The target is the BEACH domain of the Dictyostelium discoideum protein lvsD.

Target sequence: TPQQVVIKYLNPTARWKRREISNFEYLMTLNTIAGRTYNDLNQYPVFPWIIGDNSSNTLNINDQSIYRDLSKPIGALNPTRLELFMERWTQCPAEIPAFMYGTHYSSSGSVMFFLMRCEPFTSHFIKLQSGHFDHADRMFDSIIDCWRNCLNSSSDVKELTPEFFYLPEFLINRNRVEFGVKQNGKALDNVSLPPWAQQSPYHFIMLNRMALESEYVSMNLHHWIDLIFGYKQRGKEAVKANNVFYHLTYEGSVDIGAMNDPILREATRVQINNFGVTPSQLFPNQPHPQR

Starting minibinder sequence: MSIKEKAILLLELAAVAIVDSDADDDDADEIFQALENEAEELLKKAKKKGDDEDVEELKKLIKSVRKFYAKQKKLEKKLKKKIKKEEE

Modelled complex:
């Protein structure tokens, strides 16, 4: 494919292995080659959760226990939730291709969810909600809550956007937008951060970036690359890795105009916009090399 | 697309919509019902055309997706209980 030709010509993997480019730069390069772009919310660059400890008062970058297991998709991190997804797999109707996850790890919804405090995403987010915020309790307000949902929710398998590693401003309500009030009386404002970030978005970003560039991540990032861009993205290897999505993106494959029911029509439009698109499979045949 | 192909797609969307939502999300129930209703309309069209094999296949698929819906709602509730207990 064109992507495979570009990878062979530029050889970014060799540069990454020689430590000539950072993990951040390598992931951005892979995203770009795989068709991900800041200009398309359905194809936005995807980055991994790195820090799996969002409760501790301090964070030791050299302690392996702070890191998300990069060898597992988000849906497989919590064994209790994985049981649900495995049962779903066995229960899918025979006529429908079996899947574990209905949503993708990156979609227009997830991007606008994370970036709701930054223009132009604030305006896009408001437009998608038809000018109304339905429920403040469902909006991005807390790193701890977001991580808990990614471990425990029956549907949430979101990965991250690159902004988590370089842009503290996305965590701050700098434009003083009125996003609403949660049921507990808390007005939505700045994102609540883990204790180890010491209430500083800049410290949060610094620690996330340090973790991304750590030796632990350098030695393990190839596992995540296998899931997102590599041989575990689809097929038998994805099944073995508990990494099976319903990857049909179908804008244009459903005639929305032919639907009679206005509720059905709107629901279908929302579902199409919420499905992500799997990045192009860059490394289909073999395990990605370790750094 | 044929009537059968449209119905299969709608029922696939229904199955994904259920797993894409929270267990307590009434909007997901409305989405599922709307997609199921549209599939039933396509079943009526297949009956009107006399496509007996397609009618039988669509009936089985609608029933299967309805069963899948009920099972997923039960699994989601069970997960919520387990997670809440573990956090206590």
């Amino acid at each position: 494919t064109p992507q495979q030709v570009v990878i062979k010509y530029l050889n970014p993997t060799a540069r990454w292995k020689r430590r000539e480019i950072s993990n951040f730069e390598y992931l951005m390069t892979l995203n770009t080659i795989a068709g991900r772009t800041y200009n398309d919310l359905n194809q936005y660059p995807v980055f991994p959760w790195i820090i799996g400890d969002n409760s501790s008062n301090t964070l030791n970058i050299n302690d392996q226990s702070i890191y998300r297991d990069l060898s597992k998709p988000i849906g497989a991190l919590n064994p209790t939730r994985l049981e649900l997804f495995m049962e779903r797999w066995t229960q899918c109707p025979a006529e429908i291709p079996a899947f574990m996850y209905g949503t993708h790890y990156s979609s227009s919804g997830s991007v606008m969810f994370f970036l709701m405090r930054c223009e132009p995403f604030t305006s896009h987010f408001i437009k998608l909600q038809s000018g109304h915020f339905d429920h403040a309790d469902r909006m991005f307000d807390s790193i701890i809550d977001c991580w808990r949902n990614c471990l425990n929710s029956s549907s949430d398998v979101k990965e991250l956007t690159p902004e988590f590693f370089y842009l503290p401003e996305f965590l701050i309500n700098r434009n003083r937008v009125e996003f609403g009030v949660k049921q507990n009386g808390k007005a939505l404002d700045n994102v609540s951060l883990p204790p180890w970030a010491q209430q500083s978005p800049y410290h949060f970003i610094m620690l996330n970036r340090m973790a991304l560039e750590s030796e632990y991540v350098s030695m393990n990032l190839h596992h995540w690359i296998d899931l997102i861009f590599g041989y575990k993205q689809r097929g038998k290897e994805a099944v073995k890795a508990n990494n099976v999505f319903y990857h049909l993106t179908y804008e244009g494959s459903v005639d929305i105009g032919a639907m009679n029911d206005p509720i059905l029509r709107e629901a279908t439009r929302v579902q199409i916009n919420n499905f992500g698109v799997t990045p192009s499979q860059l490394f289909p045949n073999q395990p990605h090399p370790q750094r | 697309m044929s009537i059968k192909e449209k119905a299969i797609l709608l029922l696939e969307l229904a199955a994904v919509a259920i797993v894409d939502s929270d267990a307590d999300d009434d909007d997901a129930d409305e989405i599922f019902q709307a997609l199921e209703n549209e599939a039933e309309e396509l079943l009526k069209k297949a009956k009107k055309k006399g496509d007996d094999e397609d009618v039988e296949e669509l009936k089985k698929l609608i029933k299967s997706v309805r069963k899948f819906y009920a099972k997923q709602k039960k699994l989601e509730k069970k997960l919520k209980k387990k997670i809440k207990k573990e956090e206590e």

All structures and outcomes below are computed predictions, and none has been measured in the laboratory.

## Candidate 1

The predicted affinity of V16F+K82Y is compromised, so the starting design remains the template, the best design so far. In binder helix 1, F16 meets the same target residues as valine: G102, Y246 and F275. In helix 3, Y82 still rests on target T80 but cannot keep lysine's salt bridge to target E83. Either crowding or the lost charge pair could be responsible.

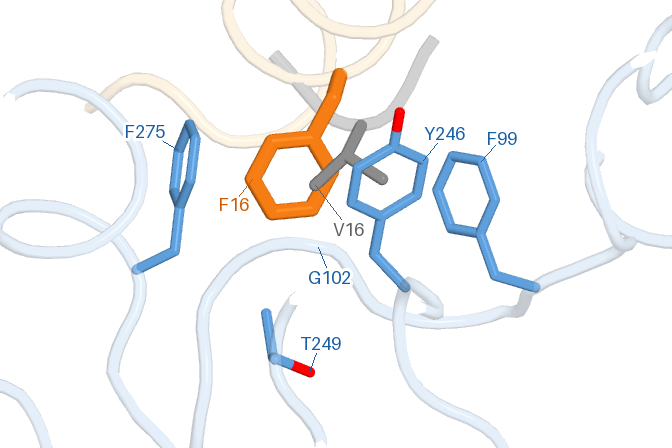
V16F is shown near target F99, G102, Y246 and F275, with the old side chain gray, the new one orange and target residues blue. Dashes in these pictures mark polar contacts in a single prediction; some don't hold up in repeat predictions, and the text doesn't count them.

## Candidate 2

Relative to the template, E12D+E86A is predicted to bind about the same, and it is not adopted. The shorter binder D12 keeps its contacts with target I96 and Y246 and adds a hydrogen bond to H247. Binder A86 gives up a hydrogen bond to target T80. These effects may be small, or they may cancel.

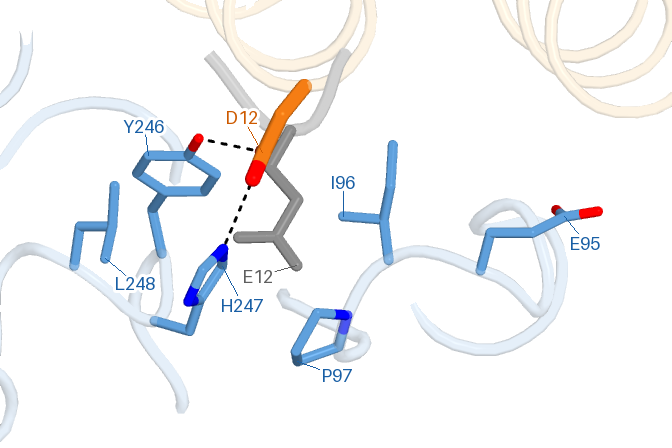
E12D is shown with target I96, Y246 and H247.

## Candidate 3

If L35F+F68K+E86Q is tested, it is expected to come out far behind the template. No reliable bound arrangement emerges, so the new contacts are unknown. In the template, binder F68 lies against target R88, Q91, C92 and P93, binder E86 hydrogen-bonds to target T80, and binder L35 makes no lasting contact. Replacing an aromatic ring with a positive charge beside an arginine is a plausible cause, though not an isolated one.

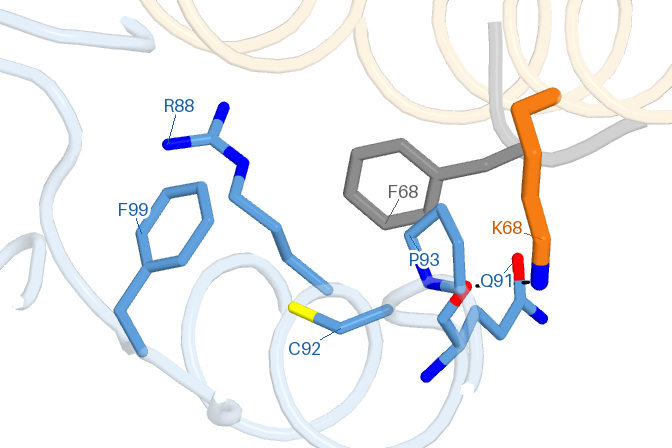
F68K is shown with target R88, Q91, C92 and P93.

## Candidate 4

For E12M+V19A+L75A, predicted affinity is essentially unaltered, and the template stays. Binder M12 retains target I96 but loses its packing and hydrogen bond with Y246. Binder A19 still reaches target R88 and F99, whereas A75 only grazes target L84 and E87, where leucine sits firmly. The interface appears to tolerate these losses in combination.

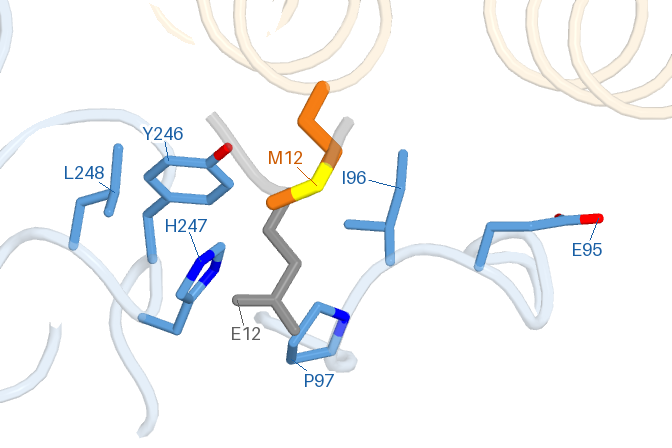
E12M is shown with target I96, Y246 and H247.

## Candidate 5

Compared with the template, A17T+I31M+L35W is expected to bind similarly, and it is not kept. Binder T17 begins to brush target Q271 and F275, while binder M31 loses a faint contact with that glutamine. In binder helix 2, W35 engages the target no more steadily than leucine. So little exchange at the interface fits the outcome.

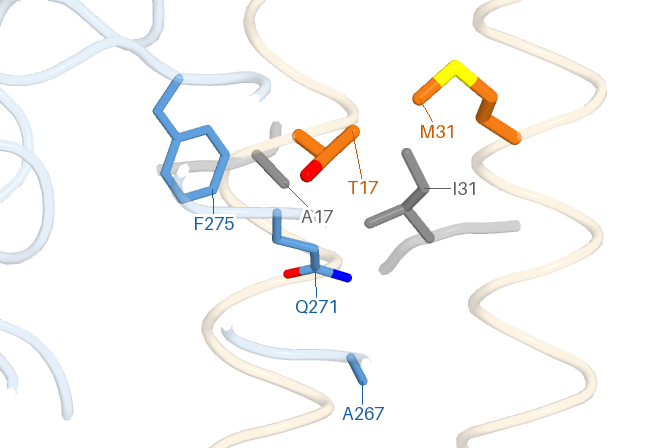
A17T and I31M are shown with target A267, Q271 and F275.

## Candidate 6

In a test, L10Y+L61M+F68L is predicted to fall behind the template. Binder Y10 gains target L264, and binder M61 adds target I96 to its contact with E95. Binder L68, however, holds only target P93, releasing R88, Q91 and C92. Losing the broad aromatic face may outweigh the gains.

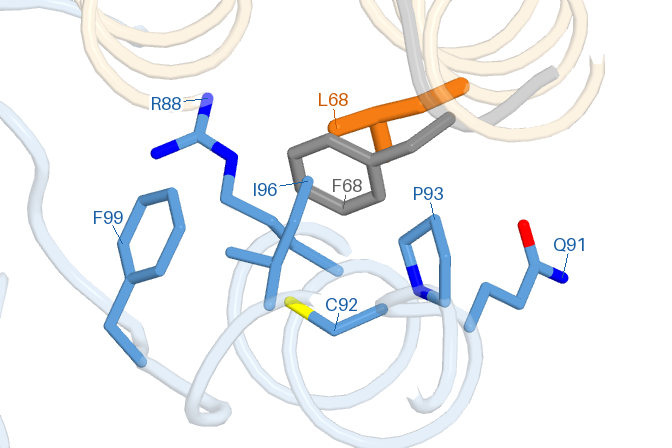
F68L is shown with target R88, Q91, C92 and P93.

## Candidate 7

Modelled affinity for A15V+S64T is about unchanged, and neither change is retained. Binder A15 skims target I96, but V15 finds no steady partner. Binder T64 sits on target P93 as serine does. Neither short, branched side chain appears to reach new surface.

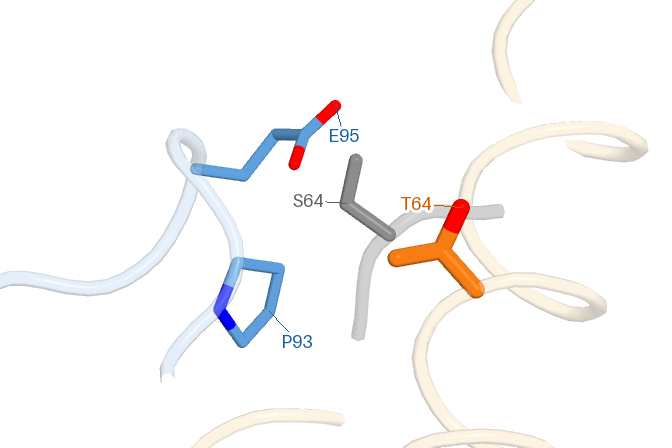
S64T is shown with target P93 and E95.

## Candidate 8

Relative to the template, S64Y+I83L+E86V is predicted to bind far worse. Binder Y64 and L83 keep their respective target partners, P93 and N152. Binder V86 loses the hydrogen bond to target T80, a loss that candidate 2 tolerates. The contacts do not explain so large a drop, although tyrosine may be too bulky beside the proline.

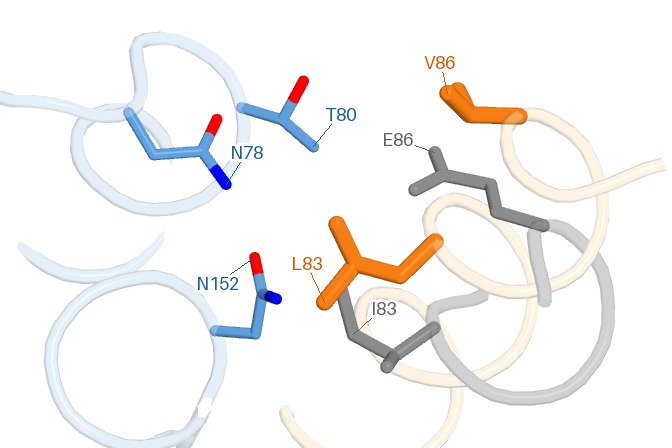
I83L and E86V are shown with target N78, T80 and N152.

## Candidate 9

If A15M+L35Y is tested, it is expected to come out ahead, and it becomes the template. Where alanine only skims target I96, binder M15 packs against target C92, P93, I96 and F99. Its long, flexible side chain plausibly suits this largely nonpolar loop, which valine fails to engage. Binder Y35 adds a hydrogen bond to target Q271, seen with neither leucine nor tryptophan. Either change, or both, may supply the gain.

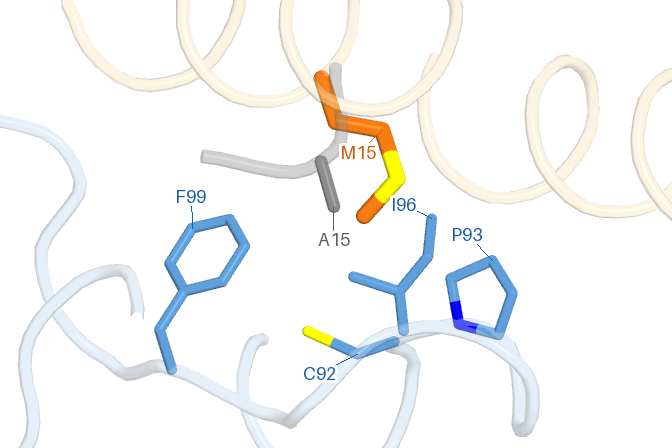
A15M is shown with target C92, P93, I96 and F99.

## Candidate 10

Predicted affinity for L9Y+E12I+V19K is reduced against the new template. The binder shifts: its residue 9 moves from target L264 to A267, and I12 trades target I96 and hydrogen bonds to Y246 and H247 for L248, A267 and Q271. Binder K19 leaves target R88 and F99 for T103, N274 and F275, and binder M15 loses target C92 and P93. Repulsion between the new lysine and target R88 may contribute to the move.

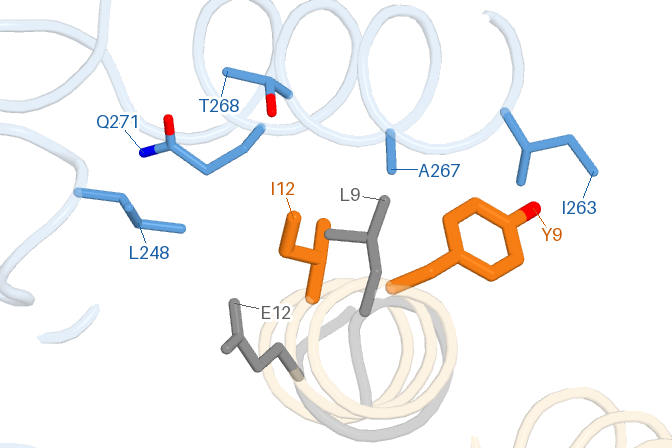
E12I and L9Y are shown with target L248, A267 and Q271, with the old binder laid onto the new pose.

## Candidate 11

Against the template, D20F+E87S is computed to bind far worse. In the binder loop after helix 1, D20 lies against target T103, whereas F20 contacts target N274. Binder S87 loses glutamate's salt bridge to target R148. A large ring among polar neighbours and a lost charge pair are both possible causes.

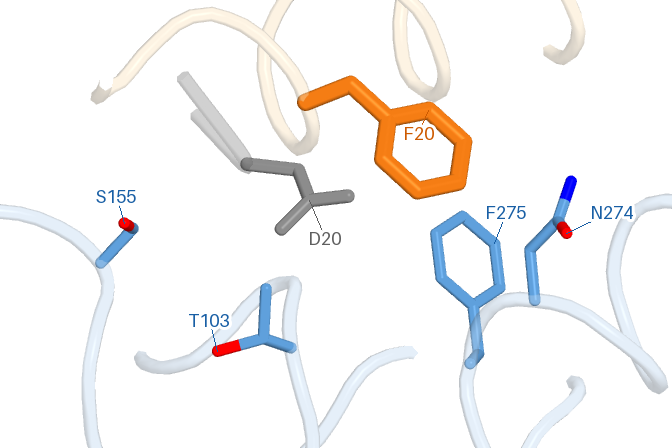
D20F is shown with target T103, S155, N274 and F275.

## Candidate 12

Once tested, V19A+Q72E+E76Q is expected to finish ahead of the template, and all three changes are carried forward. Binder E72 turns a hydrogen bond with target R88 into a salt bridge. Binder A19 keeps target R88 and F99 and adds a backbone hydrogen bond to that arginine. Binder Q76 stays on target S154, which gains a hydrogen bond from the backbone of binder S21. Better pairing with the arginine is a likely explanation, though no change is isolated.

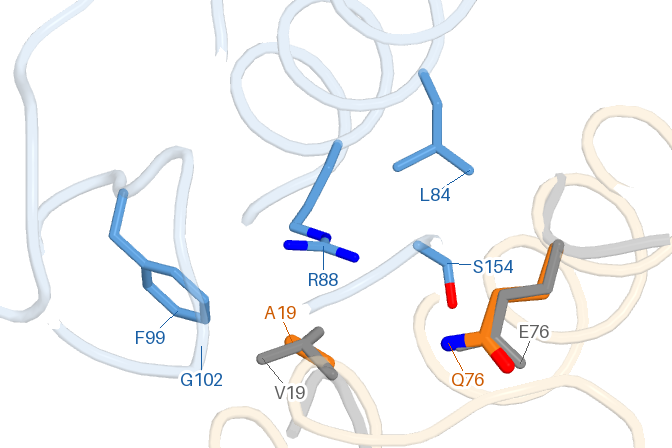
V19A and E76Q are shown with target R88, F99 and S154.

## Candidate 13

The computed affinity of V16M+D22H+L79Q is compromised relative to the updated template. Binder M16 keeps valine's partners, and binder H22, like aspartate, makes only glancing contact around target S154. Binder Q79 retains target R81 and L84 and hydrogen-bonds to the backbone of N152, but loses leucine's packing against target T80 and S154. The polar amide may be a poor substitute, or methionine may crowd its site.

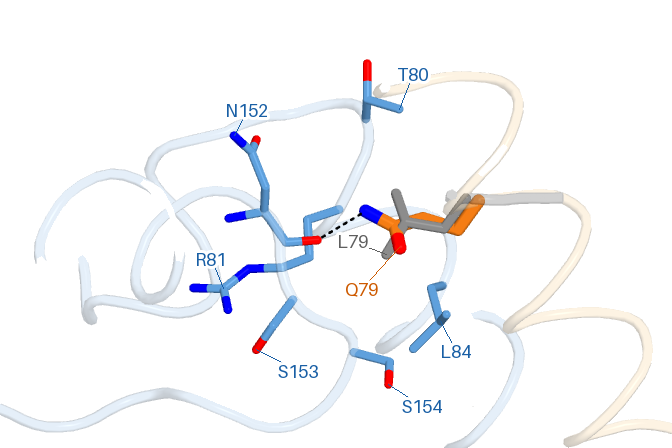
L79Q is shown with target T80, R81, L84, N152 and S154.

## Candidate 14

Relative to the template, D20N+D22E is predicted to bind about equally, and it is not adopted. Binder N20 goes from resting on target T103 to hydrogen bonding with S155 and the backbone of G102 and T103. Binder E22 replaces a faint contact with hydrogen bonds to target S153 and the backbone of S154. These bonds may merely replace bonds to water, and binder M15 also loses target F99.

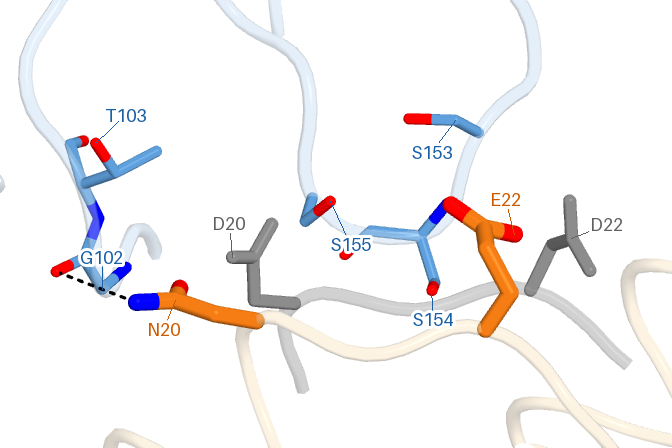
D20N and D22E are shown with target G102, T103, S153, S154 and S155.

## Candidate 15

If M15A+Q76E is tested, it is expected to trail the template by a wide margin. Binder A15 gives up methionine's packing against target C92, P93, I96 and F99, only brushing the last two. Binder E76 still contacts target S154. Together with candidate 9, this points to the methionine, although the added charge cannot be excluded.

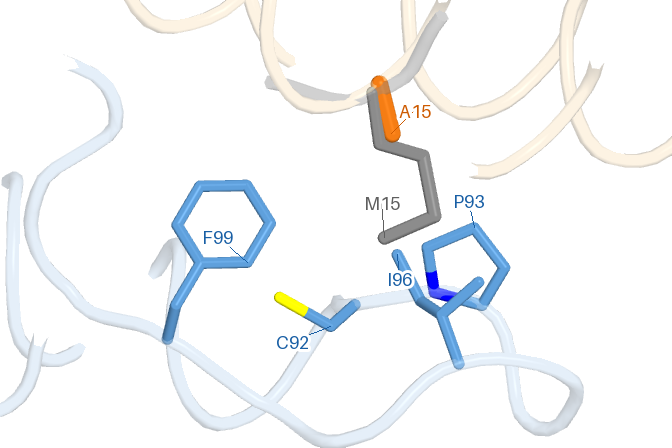
M15A is shown with target C92, P93, I96 and F99.

## The resulting design

The best design is candidate 12, which carries A15M+V19A+L35Y+Q72E+E76Q. It is predicted to bind far better than the start, with a confidently modelled interface.

Final sequence: MSIKEKAILLLELAMVAIADSDADDDDADEIFQAYENEAEELLKKAKKKGDDEDVEELKKLIKSVRKFYAKEKKLQKKLKKKIKKEEE

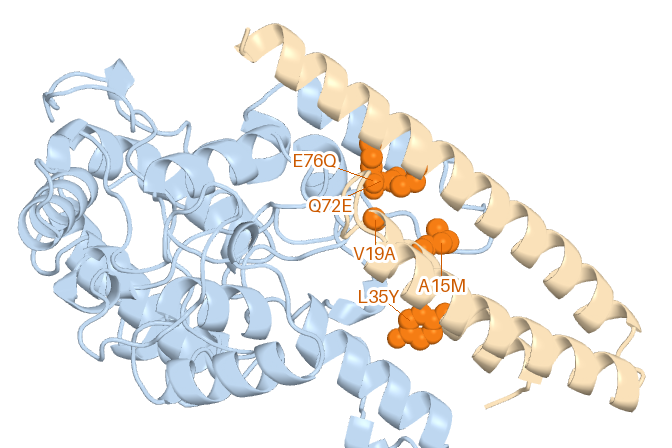
The final complex is shown with the target pale blue, the binder pale orange and the side chains that differ from the start as orange spheres.

The predictions favor an interface carried by binder helices 1 and 3. It has a long nonpolar side chain at position 15 against the target loop from C92 to F99, an aromatic ring at 68, and a small residue at 19 with an acid at 72 to engage target R88. The favored binder also keeps valine at 16 against target Y246 and F275, leucine at 79 against target L84, and lysine at 82 opposite target E83. Binder Y35 and Q76 accompany the gains, but since every change comes in a group, all individual roles remain inferences.

Binder positions 12 and 75 appear more permissive, and extra hydrogen bonds from 20 and 22 bring no clear predicted benefit. The combinations to avoid are those that shrink binder M15, remove the ring at 68, add bulk at 16, 20 or 64, make 79 polar, drop the salt bridges at 82 or 87, or place lysine at 19 or 68, near target R88.